# Tuning a minibinder against CheY

The target was CheY from Alteromonadaceae, the response regulator of a two-component chemotaxis system. All structures here were generated by computer, and the effects on binding were predicted from them, not measured.

Target sequence: MDKLRPILVVDDVEAICTFICTVLQGNGYVHVDTAHDSAEVMSRVCRIDYQLILMDIKLPKVDGLELLSILHDEIPDAKIVMCSADTSEETVNLAYEIGAVGFLEKPVTPMSLLSLMERL

Starting design, a 66-residue minibinder: QIFEEITKEEAKEVIEKYKKADGKESEDPDKGRIAFTVKNDDGTTTKVILRYVNGKLILIIVTYKQ

This is the structural model for those sequences.
Amino acid sequence: MDKLRPILVVDDVEAICTFICTVLQGNGYVHVDTAHDSAEVMSRVCRIDYQLILMDIKLPKVDGLELLSILHDEIPDAKIVMCSADTSEETVNLAYEIGAVGFLEKPVTPMSLLSLMERL
Amino acid sequence: QIFEEITKEEAKEVIEKYKKADGKESEDPDKGRIAFTVKNDDGTTTKVILRYVNGKLILIIVTYKQ
């Protein structure tokens, strides 16, 4: 991934957003924003062209897979990676079918996150 | 800032409101999507999206400043 292009981290738990941002920023990614719900995600993506969105499947009020479907249509140039504790084949396959380019098992580790960033 | 499931009757009211408010219409009827982008007097922009996701009719309204 490009170290200068913006990344959006989406999780309703602030501590998880802070952790992921800290790992990315500690590895040279200079522009990392956060969002905690679907309305904040939409506000962010209307203003900023993110190269990558790391998005929890479990979000308040709206299923993250539903949000993935909307974002895939609205901002097709952004890469979207889903984060989830549910790693069932059904869930993973559905994420890729909708338009995800990656999938991270929670809890996210620095190694799993940075390995993903290398492959994207 | 709105992101919620709505009824078809509520969607009709939204469409009428934004058509009559001189909003620009941007839509893809083949995909079942209707969108408006409105430049407000205060310099902000409002984007309105109506679309189906998994059989649910979703309304998105976002007001932002560039």

The binder laid its β-sheet across a mostly helical face of CheY. Binder F3 nestled among target S38, M42, V62, L67 and I70, while binder I60, V62 and Y64 covered a strip running from target I70 and M42 to C46 and R47. Binder V53 rested against target E66 and I70, and binder I49 against target E74.

Binder K56, R51 and R33 formed salt bridges with target E66, D73 and E74, respectively. Each mutant below was made from the best binder so far, called the reference.

## 1. E13K+D41K

With E13K+D41K, predicted binding came out stronger than for the starting design. Neither position, one in the helix and one in a loop, held a steady contact with CheY before or after, and binder I49 lost its contact with target E74. The added positive charge may have suited the acidic site, but the contacts did not explain the gain. This mutant became the reference.

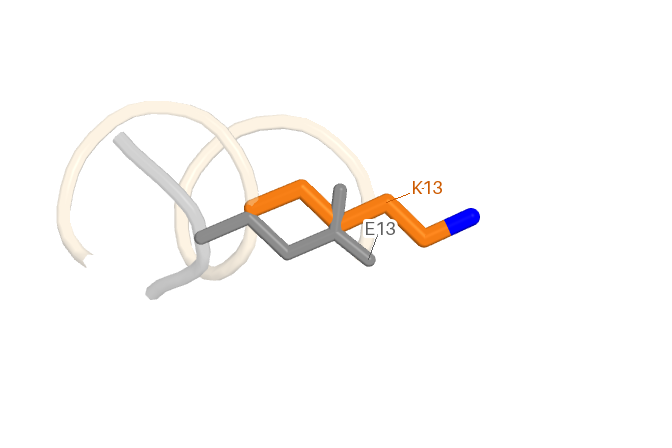
E13K, with the old side chain in gray and the new in orange; target residues, blue when shown, are too distant to appear. These views use one predicted model apiece and draw its polar contacts as dashes; only those that persist from model to model count as bonds in the text.

## 2. F3E+R33L+K65A

The predicted effect of F3E+R33L+K65A on binding was a large reduction, and the mutant could not be placed reliably on CheY. F3E put a charge where a ring had met hydrophobic residues, and R33L removed the salt-bridge partner of target E74. Binder K65 had bonded to target R47 through its backbone, which alanine retains, so the first two changes seem likelier causes.

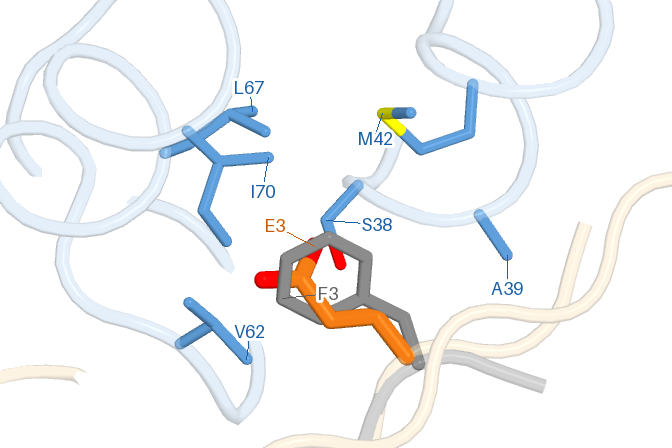
F3E, overlaid on the reference pose, with target S38, A39, M42, V62, L67 and I70.

## 3. A21L

The A21L mutant's modelled affinity was higher than the reference's. This loop position had no lasting contact with CheY as either residue, but binder I49 regained target E74 and binder V62 picked up target C46. The benefit was presumably indirect, and A21L was carried forward.

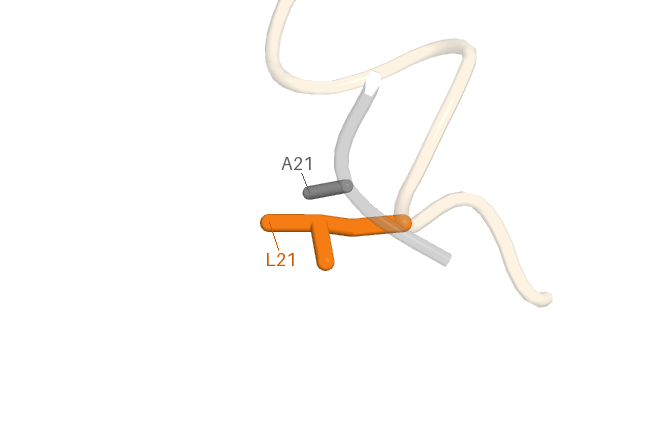
A21L, with no target residue near enough to draw.

## 4. N54H+K65Y

With N54H+K65Y, computed binding came out far weaker, and no dependable pose emerged. In the reference, these loop residues had hydrogen-bonded to CheY, N54 to target E66 and the K65 backbone to target R47. Aromatic rings may have fitted these loops poorly, though neither change was tested alone.

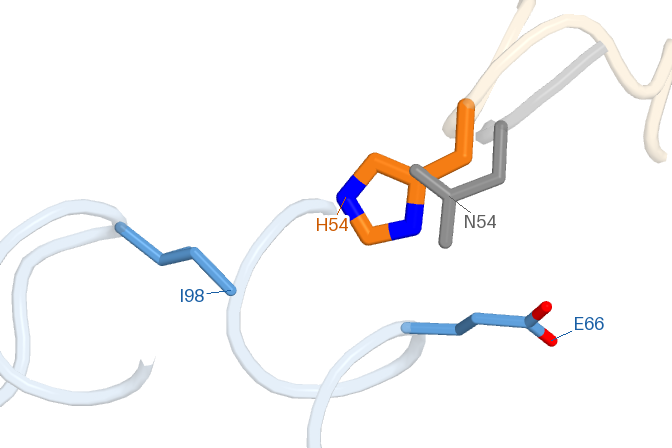
N54H beside target E66 and I98.

## 5. I58Y

The effect of I58Y on predicted binding was an improvement. On strand 5, isoleucine had made no steady contact, whereas tyrosine lay against target E66 and hydrogen-bonded to it. Its longer reach and hydroxyl suit a carboxylate neighbor, and apparently outweighed the loss of a salt bridge between binder K31 and target D73. The change joined the reference.

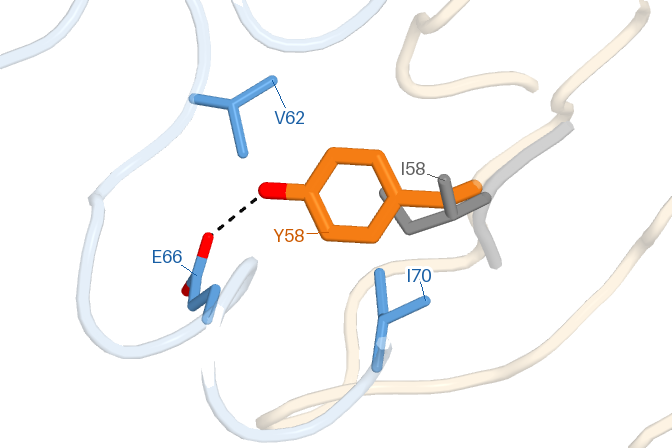
I58Y with target V62, E66 and I70.

## 6. I2T

The I2T mutant's expected affinity was about the same as the reference's. Neither side chain engaged CheY from this strand 1 position. Elsewhere, binder K31 recovered its bridge to target D73, while binder K56 stopped resting against target E66. The change was not kept.

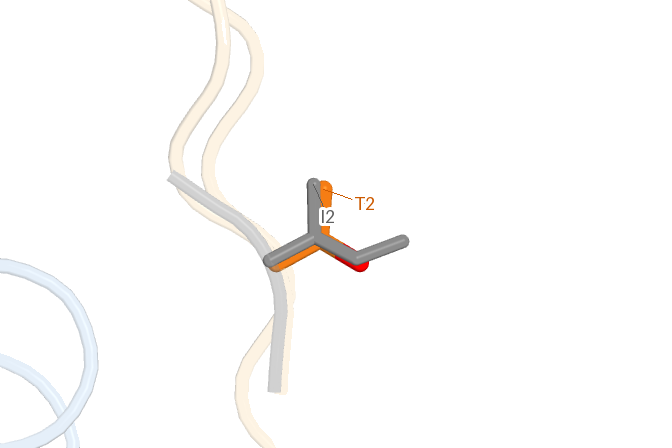
I2T, with no target residue within drawing range.

## 7. F3L

With F3L, predicted binding came out far weaker than for the reference. Leucine still touched target S38, M42, V62 and I70, but no longer reached A39 or L67. Binder N54 and K56 also lost contacts with target E66. Hydrophobicity alone seemed insufficient here: the patch probably needed the size and flat shape of phenylalanine.

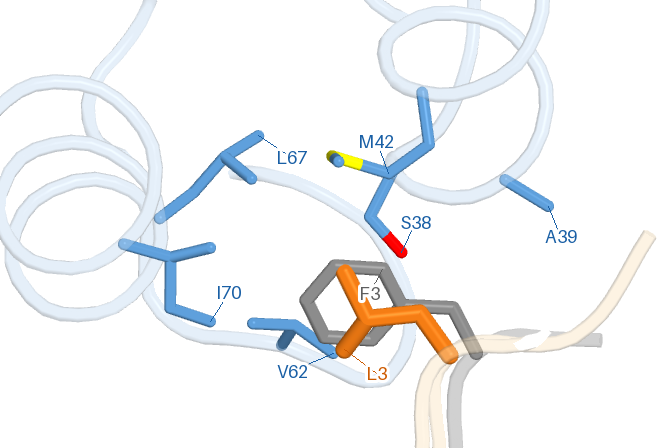
F3L among target S38, A39, M42, V62, L67 and I70.

## 8. K47I+R51V

The computed effect of K47I+R51V was a large drop in binding, with no convincing placement on CheY. On strand 4, K47 had only grazed target C46 and E74, while R51 had leaned on target I70 and paired with D73. Valine offers neither arginine's reach nor its charge, making R51V the likelier, though unproven, cause.

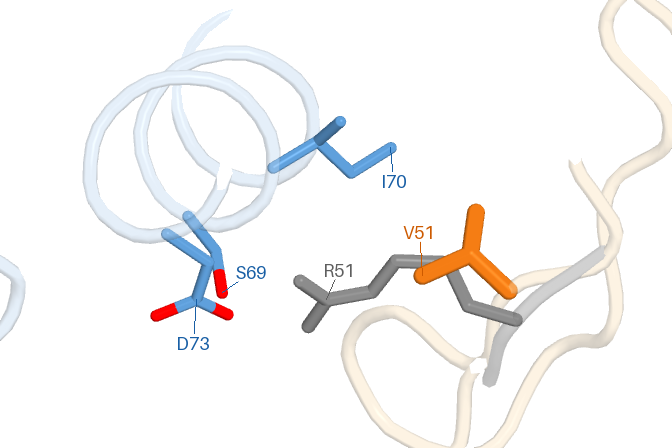
R51V, overlaid on the reference pose, with target S69, I70 and D73.

## 9. D22G+V38I+Y52R

The D22G+V38I+Y52R mutant's predicted affinity was far lower than the reference's. These positions, in a loop, strand 3 and strand 4, had no stable target contact before or after. Yet binder I49 lost its contact with target E74, and binder N54 and K56 lost contacts with target E66, suggesting an indirect shift in how the sheet sat.

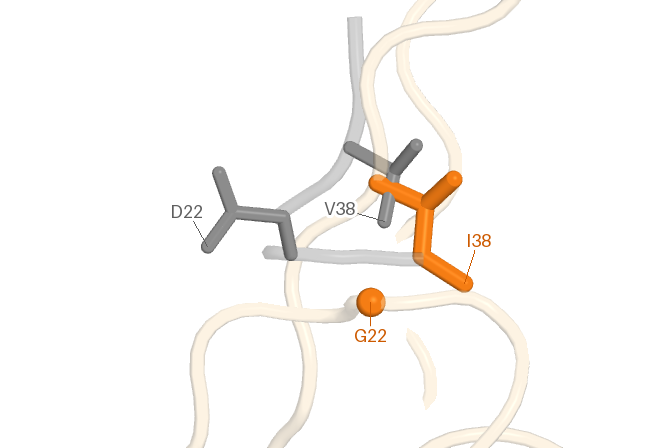
D22G and V38I, with no target residue close enough to show.

## 10. I34L+Y52R

With I34L+Y52R, modelled binding came out far weaker. Neither strand position engaged CheY directly, but binder I49 and K56 again lost their snug fit against target E74 and E66, respectively. Y52R was shared with the previous mutant, although its effect could not be separated from those of its partners.

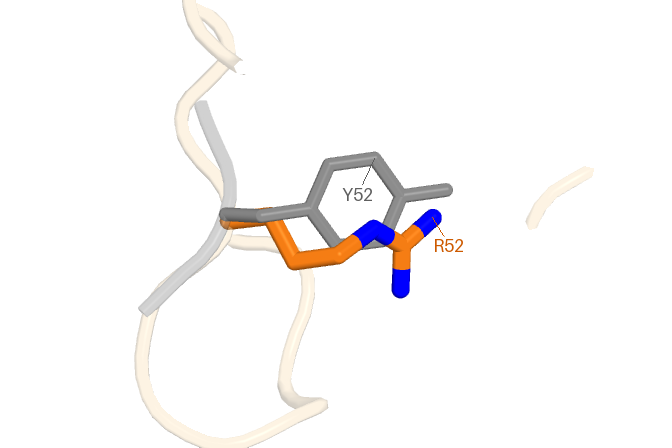
Y52R, with no target residue near enough to draw.

## 11. K24F+Y52R

The predicted effect of K24F+Y52R on binding was a large reduction, leaving no trustworthy pose. Neither K24, on strand 2, nor Y52 had been in steady contact with CheY, so the contacts offered no explanation.

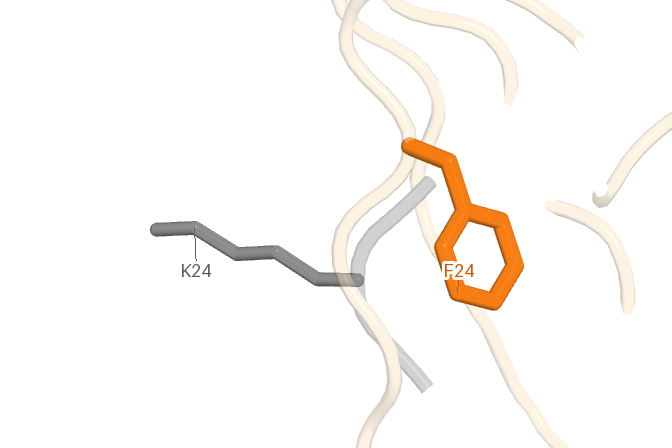
K24F, overlaid on the reference pose, with no target residue in drawing range.

## 12. V53H+Y58K

The V53H+Y58K mutant's computed affinity was far lower, and its position on CheY was uncertain. V53H put a larger, more polar group where valine had fitted against target E66 and I70. Y58K removed the ring and hydroxyl that had engaged E66. Lysine could in principle pair with that glutamate, but it did not rescue this combination.

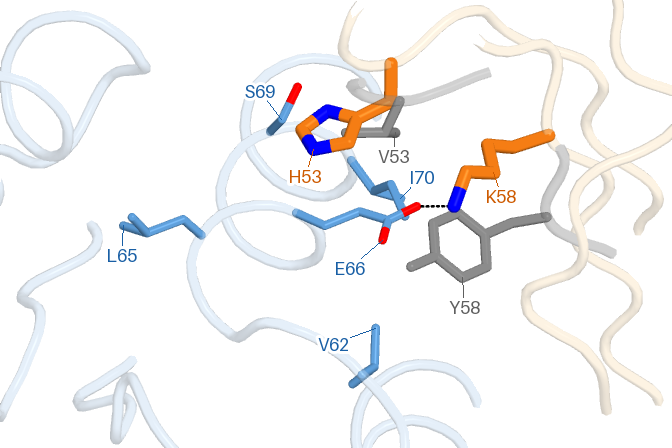
V53H and Y58K with target V62, L65, E66, S69 and I70.

## 13. F3E+V53E

With F3E+V53E, predicted binding came out far weaker, with no reliable pose. Both original side chains had touched target I70. Glutamate at binder position 3 would bury a charge in a hydrophobic patch, and at position 53 it would probably repel target E66.

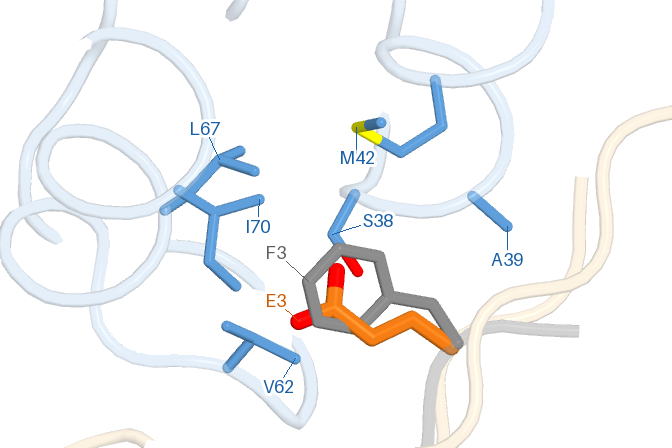
F3E, superimposed on the reference pose, among target S38, A39, M42, V62, L67 and I70.

## 14. F3Y

The effect of F3Y on modelled binding was a large reduction: one added hydroxyl left the binder without a credible pose. The space around target M42, V62, L67 and I70 may have offered that group neither room nor a hydrogen-bond partner. Together with F3L, this suggested a close fit to phenylalanine.

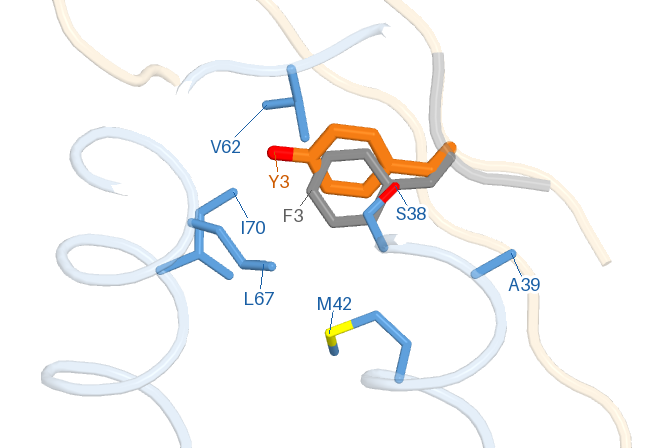
F3Y with target S38, A39, M42, V62, L67 and I70.

## 15. V53R+I60V+V62F

The V53R+I60V+V62F mutant's expected affinity was far lower, and no clear pose was found. V53R brought a long, charged chain beside target E66 and I70, I60V shortened a residue touching target M42 and I70, and V62F added bulk against target M42, S43 and C46. Any of them could have spoiled the fit.

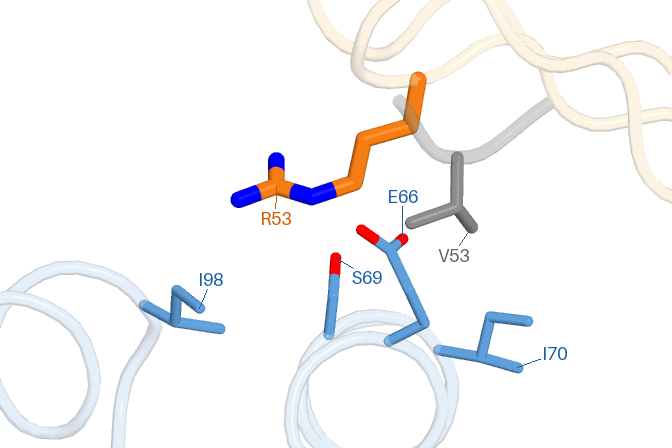
V53R with target E66, S69, I70 and I98.

## 16. K8E+E25M+V38I

With K8E+E25M+V38I, predicted binding came out about equal to the reference. These positions, in the helix and strands 2 and 3, stayed out of steady contact with CheY. Binder K31 and K47 gained salt bridges to target D73 and E74, respectively, without a clear benefit, so the reference stood.

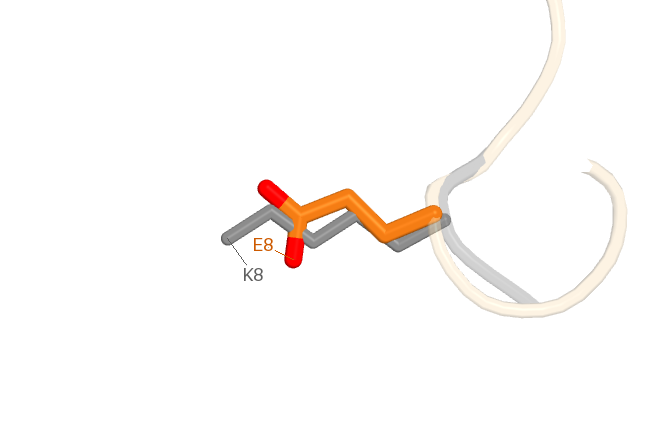
K8E, with no target residue close enough to show.

## 17. K8E+G23A+R51H

The computed effect of K8E+G23A+R51H was a large loss of binding. Binder positions 8 and 23 made no lasting target contact. H51 still touched target I70 and D73, but a hydrogen bond replaced the salt bridge to D73. Binder Y58 and I60 also lost their close fit against target E66 and I70, respectively. The shorter, mostly neutral histidine was a plausible cause, though it was not tested alone.

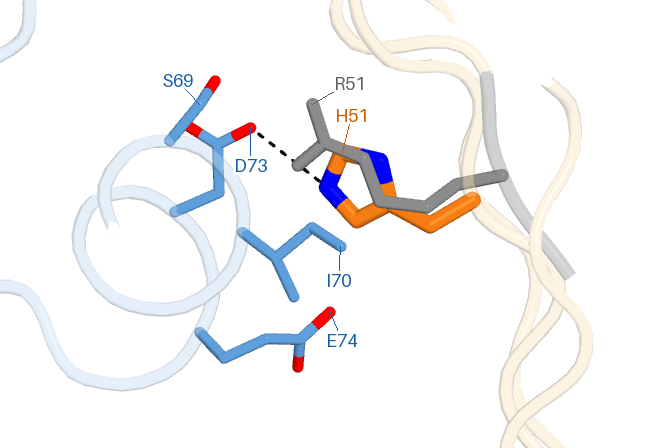
R51H with target S69, I70, D73 and E74.

## 18. K8E+E25M+Y52R

The K8E+E25M+Y52R mutant's predicted affinity was higher, and it became the reference. None of the changed residues contacted CheY steadily. Binder K31 and K47 gained the same salt bridges as in mutant 16, and binder N54 settled against target E66.

This mutant differed from mutant 16 only in carrying Y52R instead of V38I. Since Y52R had also appeared in three large predicted losses, its effect may depend on the accompanying changes, in a way the contacts did not reveal.

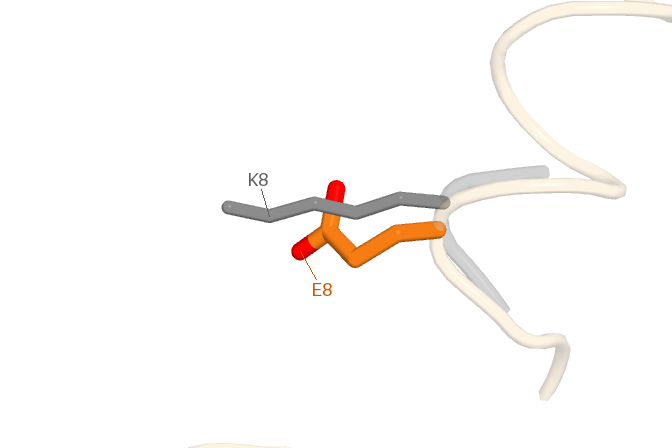
K8E, with no target residue near enough to draw.

## What CheY wants from a binder

Mutant 18 was the best design overall, carrying K8E+E13K+A21L+E25M+D41K+Y52R+I58Y. Its interface was modelled with confidence, and its predicted binding was far better than that of the start.

Final sequence: QIFEEITEEEAKKVIEKYKKLDGKMSEDPDKGRIAFTVKNKDGTTTKVILRRVNGKLYLIIVTYKQ

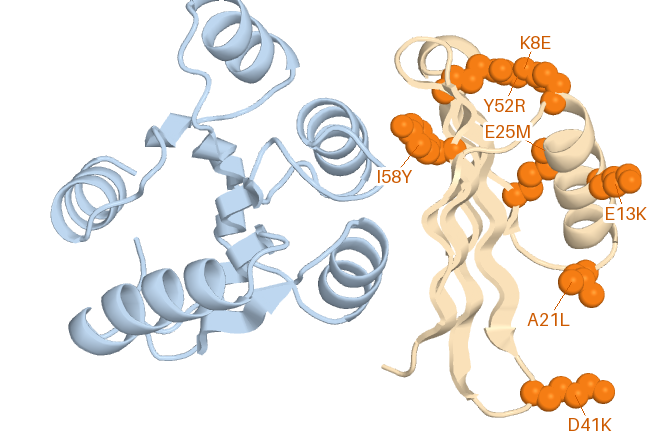
The final complex, with the target in pale blue, the binder in pale orange and side chains that differ from the start as orange spheres.

The predictions favor a closely fitted hydrophobic center. That means phenylalanine at binder position 3, against target M42, V62, L67 and I70, supported by the aliphatic binder residues V53, I60 and V62. Binder Y64 covered target C46 and R47, although no alternative was tried.

Along the target's acidic edge, they favor positive charges and hydrogen-bond donors. Binder R51 and K31 met target D73, binder R33 and K47 met target E74, and binder N54, K56 and Y58 met target E66. Y58 was the only retained change in steady contact with CheY, so positions away from the interface also deserve attention, particularly in combination.

The clearest thing to avoid is replacing binder F3, even with leucine or tyrosine. The predictions also disfavor giving up binder R51 or putting large polar or charged residues at position 53, although that evidence came only from mutants with several changes.